Researcher: The target is a NIPSNAP family containing protein from an Actinomycetes bacterium: MKTTQLRRYEIQPGAMDAFVEWFSGPLVTARTAHGFHPESAFVDSRENLFFWVVSHEGAEDEFLAAEKIYEESAERALAFESYPGTITAKQASIVRPIPV

The starting minibinder is: SEEVLSPEEREFRRYVREVRERGLDPDSPEVRRRLARLLFRMLYLSAGNSEERRERRRRARELLRVIGPSAQDLLAAFEGGD

Modeller: Every structure and binding effect here is predicted, not measured.

Researcher: What do binder mutations A77P, F78L and D82P do to affinity? A77 touches target Y83, I87 and K90, F78 touches target F80, and D82 contacts target Y9, Y70 and F80 while salt-bridging R76.

Modeller: They sharply lower predicted affinity. P82 reaches target W22 and L27, but binder Y44 and L74 lose contacts. Proline at 77 may strain its helix, though its effect isn't isolated.

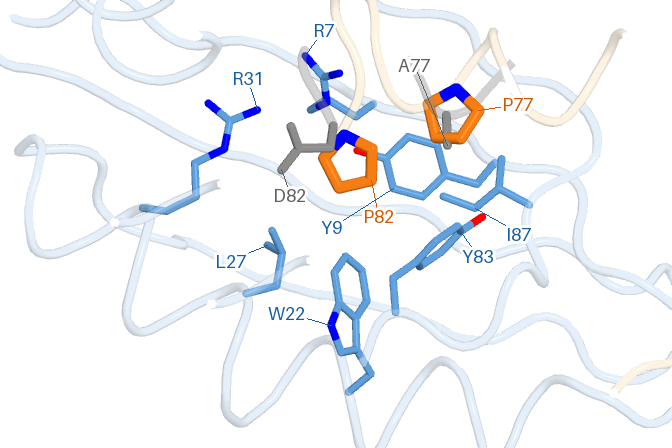
D82P and A77P (old side chains gray, new orange) near target W22, L27 and Y83 (blue). In every panel, a dashed line is a polar contact in that particular model; only those that persist from model to model count as bonds in the text.

Researcher: Do R33A and V66E improve the fit? R33, in helix 2, rests against target P84; V66, in helix 3, has no steady target contact.

Modeller: Yes, predicted binding improves, and this mutant becomes the incumbent. A33 still touches P84, while binder R37 now meets target S82 and hydrogen-bonds to the S82 and Y83 backbone. Removing a neighbouring arginine may let R37 settle, but V66E could also contribute.

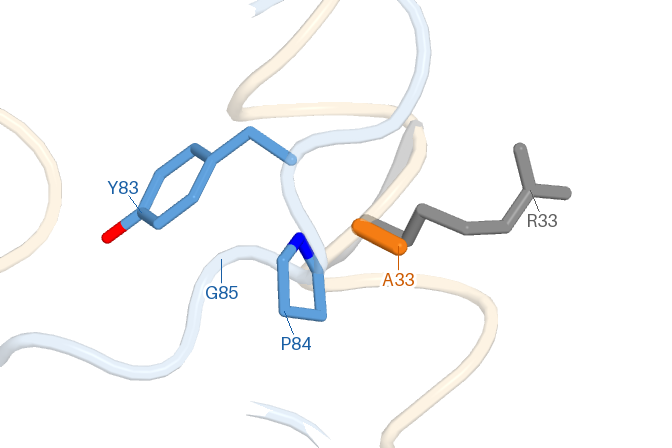
R33A beside target Y83, P84 and G85.

Researcher: Are R32V, F40W and Y44G, in helix 2, a gain or a loss? R32 hydrogen-bonds to the target backbone at G85 and I87, F40 lies against target R76, A77 and F80, and Y44 touches R76.

Modeller: A large predicted loss, with no reliable binding geometry. Valine cannot supply arginine's hydrogen bonds, tryptophan may crowd the site, and glycine may loosen the helix.

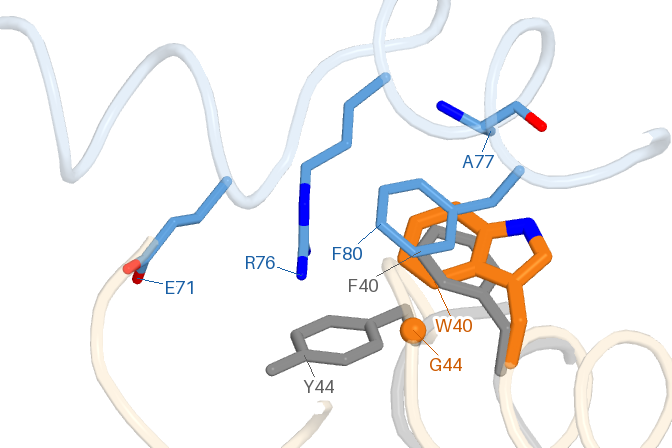
F40W and Y44G, overlaid on the earlier pose, near target R76, A77 and F80.

Researcher: Does the R32M, R53T, D73P mutant beat the incumbent? R32 holds that backbone, R53 salt-bridges target E72, and D73 touches target T88.

Modeller: No, it is predicted to be far poorer, and its placement is uncertain. Losing both arginines' polar bonds could be responsible, as could proline in helix 4.

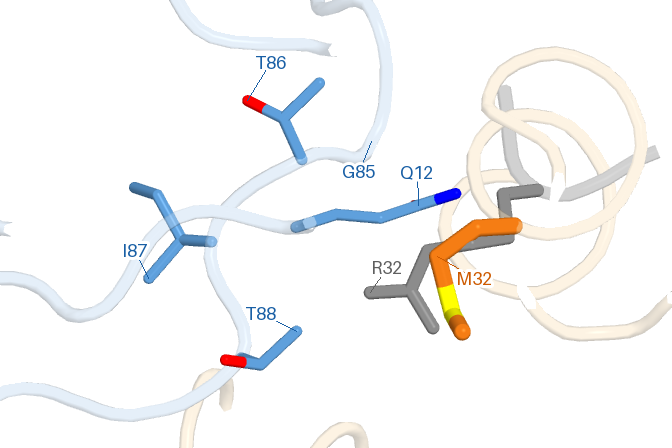
R32M near target G85 and I87.

Researcher: Suppose A76S and D82Y are introduced. What happens? Binder A76 touches target A89; in the incumbent, D82 has no steady contact.

Modeller: Predicted binding weakens greatly. No dependable complex emerges, so contacts cannot explain why.

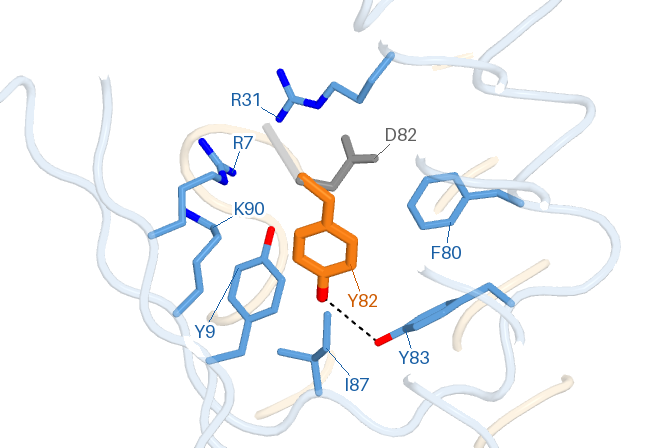
D82Y near target Y9, F80 and I87.

Researcher: Tell me what D27E, R37M and D73E do to affinity. D27 makes a backbone hydrogen bond with target Q12, R37 engages target E81 through Y83, and D73 touches target T88.

Modeller: They lower computed affinity steeply, leaving the pose unresolved. One plausible cause is that methionine cannot replace R37's side-chain hydrogen bonds.

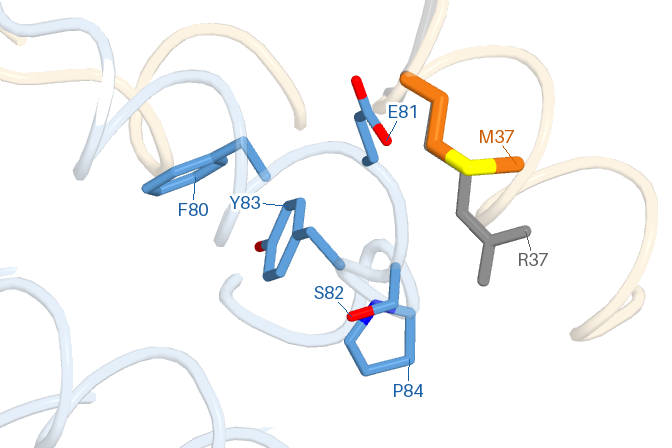
R37M, overlaid on the earlier pose, near target S82 and Y83.

Researcher: Do R37N, F40M and D73Q improve complementarity? The original residues meet the target around S82, F80 and T88, respectively.

Modeller: No, modelled binding is much worse, with no trustworthy pose. Asparagine can donate hydrogen bonds but may be too short to reach R37's partners.

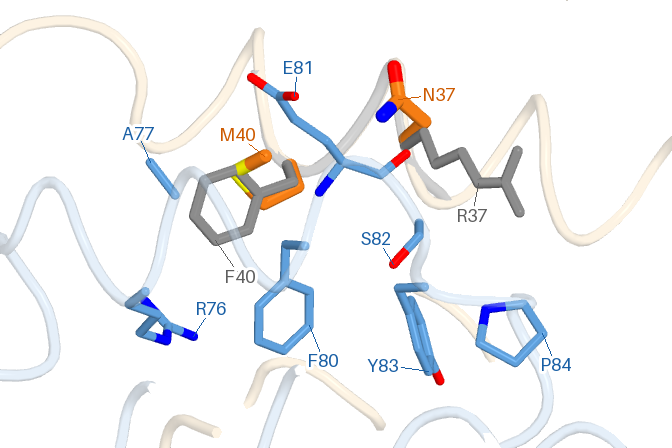
R37N and F40M, overlaid on the earlier pose, near target F80 and S82.

Researcher: Is Y44H with G81S a gain or a loss? Y44 leans on target R76; G81, in the binder's tail, has no stable partner.

Modeller: A heavy predicted loss, without a clear placement. Histidine may cover R76 less well, or serine may restrict the tail.

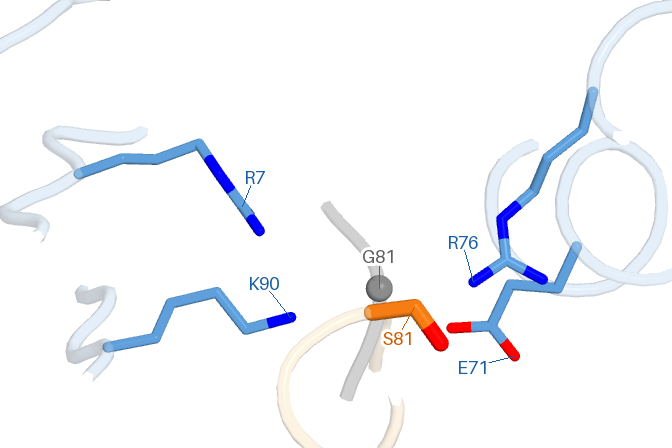
G81S, overlaid on the earlier pose, near target R7, E71 and K90.

Researcher: Is the A76V, D82V mutant a better binder? A76 touches target A89, while D82 lacks a steady partner.

Modeller: No, it is predicted to be poorer. V76 spans target T88 to K90, and V82 nestles among target Y9, W22, F80 and I87. However, binder R37 loses its hydrogen bond to S82, and binder Y44 and A77 lose packing, which may outweigh the gains.

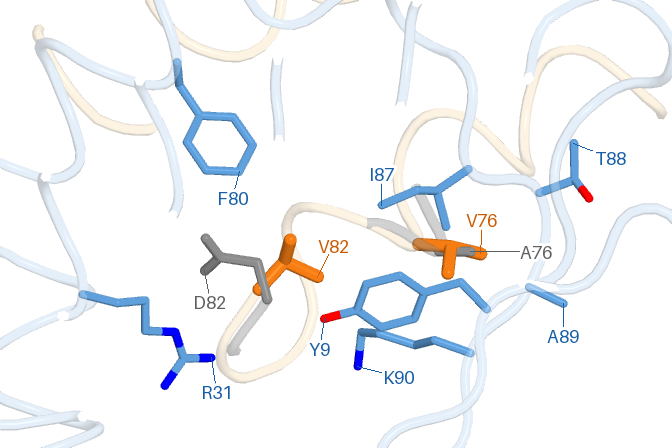
D82V and A76V near target Y9, F80 and A89.

Researcher: What would happen with D27S, R37W and A77V? D27 bonds to target Q12, R37 to target S82 and Y83, and binder A77 contacts target Y83, I87 and K90.

Modeller: Binding is expected to weaken severely, and no convincing pose remains. Tryptophan probably cannot reproduce R37's bonds, and valine may crowd alanine's site.

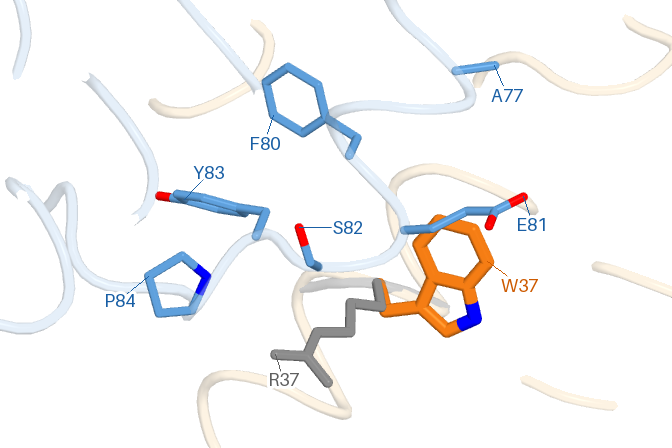
R37W, overlaid on the earlier pose, near target E81, S82 and Y83.

Researcher: What do F40M and D82L do to affinity? F40 covers target R76, A77 and F80; D82 has no lasting contact.

Modeller: They greatly lower predicted affinity. M40 keeps those partners and L82 reaches target Y9, F80 and I87, but binder R37 loses its bonds to S82 and Y83. The aromatic ring may help position helix 2.

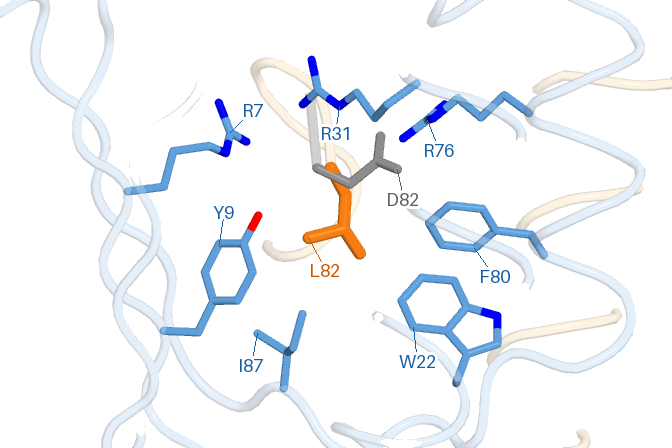
D82L near target Y9, F80 and I87.

Researcher: Do R32Y and R37Q improve the fit? Both arginines hydrogen-bond to the target backbone between S82 and I87.

Modeller: No, computed binding worsens drastically, with no reliable arrangement. The replacements probably miss arginine's combination of reach and multiple hydrogen-bond donors.

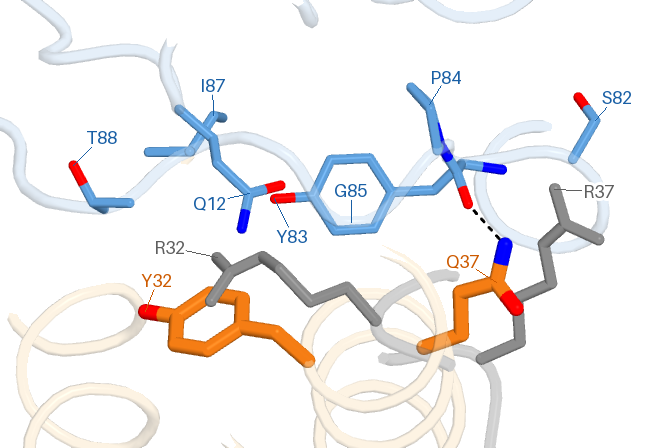
R32Y and R37Q near target S82, Y83, G85 and I87.

Researcher: Are F40L and L45E a gain or a loss? F40 sits on target R76, A77 and F80, while L45 only grazes that A77.

Modeller: A large predicted loss. L40 misses R76 and E45 remains peripheral. Binder R41 gains a salt bridge to target E81, but R37's bonds to the target backbone vanish. That echoes the F40M, D82L mutant, suggesting F40 supports R37's placement.

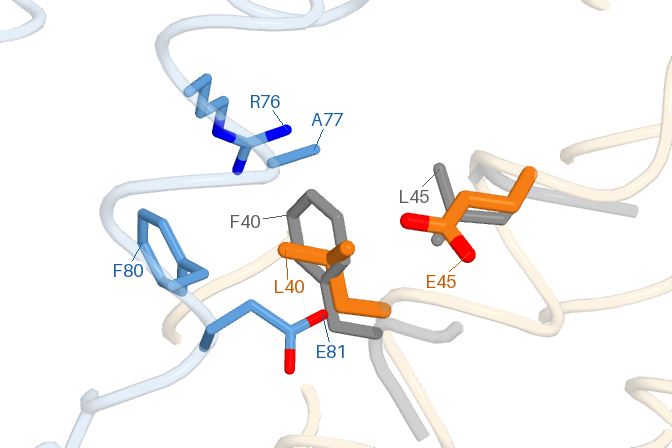
F40L and L45E near target R76, A77 and F80.

Researcher: Does the R37S, F78Y, G80A mutant outdo the incumbent? R37 engages target E81 through Y83, F78 meets target F80 and Y83, and G80 brushes target E71.

Modeller: No, it is predicted to bind far more poorly, in no definite pose. Serine is probably too short to replace R37, though the other mutations may also cost something.

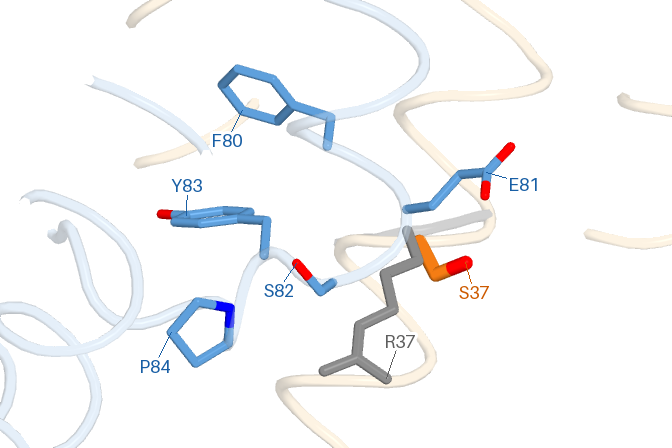
R37S, overlaid on the earlier pose, near target S82 and Y83.

Researcher: Suppose D73N, G81V and D82V go in. What happens? D73 touches target T88; neither tail residue holds a steady contact.

Modeller: Predicted binding improves, making this the incumbent. N73 keeps T88. V81 lies against target E67, Y70 and E71, with a backbone hydrogen bond to R7. V82 fits among target Y9, W22, L27, F80, I87 and K90, with a backbone bond to Y70. Binder Y44 gains a hydrogen bond to target E71, although binder A77 loses its bond to K90.

That largely nonpolar pocket plausibly suits valine better than aspartate. Yet D82V also appears in the poorer A76V mutant, so the credit belongs to the combination.

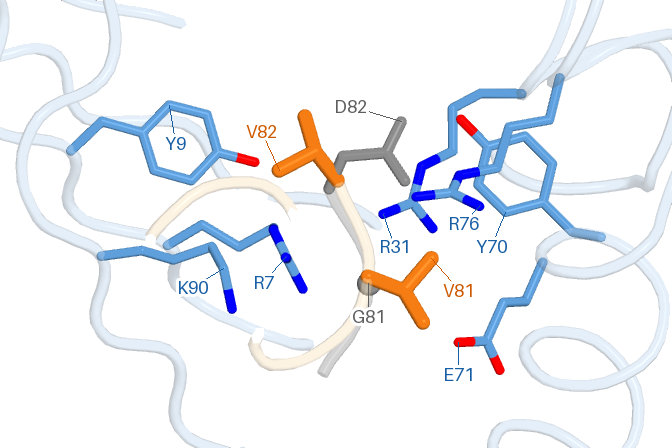
D82V and G81V near target R7, Y9, Y70 and E71.

Researcher: What do P29I and Y44V do to affinity? P29 skims target P84; Y44 contacts target R76 and hydrogen-bonds to E71.

Modeller: They cut modelled affinity sharply. I29 reaches target A15, but V44 hardly meets R76, binder F40 loses R76, and binder R32 loses its bond to target I87. Valine seems too small to replace tyrosine's ring and hydroxyl.

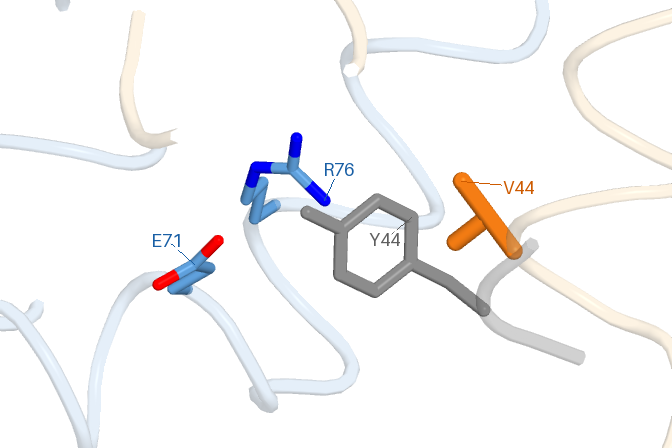
Y44V near target E71 and R76.

Researcher: Which design is best overall?

Modeller: The one carrying R33A, V66E, D73N, G81V and D82V, which has a confidently modelled interface and is predicted to bind far better than the start: SEEVLSPEEREFRRYVREVRERGLDPDSPEVRARLARLLFRMLYLSAGNSEERRERRRRARELLREIGPSAQNLLAAFEGVV

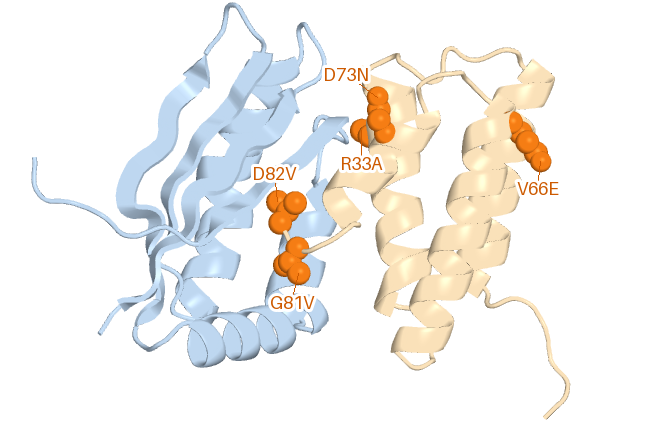
The final complex, with the target pale blue, the binder pale orange and changed side chains as orange spheres.

Researcher: What does this target want from a binder?

Modeller: The predictions favor arginines at binder positions 32 and 37, bonding to the target backbone between S82 and I87. They favor aromatic F40, Y44 and F78 against target E71, R76, F80 and Y83, and small alanines at binder 33, 76 and 77. In the tail, they favor valines at 81 and 82, alongside N73, with V82 in the pocket around target W22.

They disfavor mutants that replace those arginines or aromatics, enlarge 76 or 77, or put proline in helix 4, and reaching the pocket does not rescue a mutant whose helix 2 contacts slip. Because the mutations come in groups, each single-position preference remains an inference.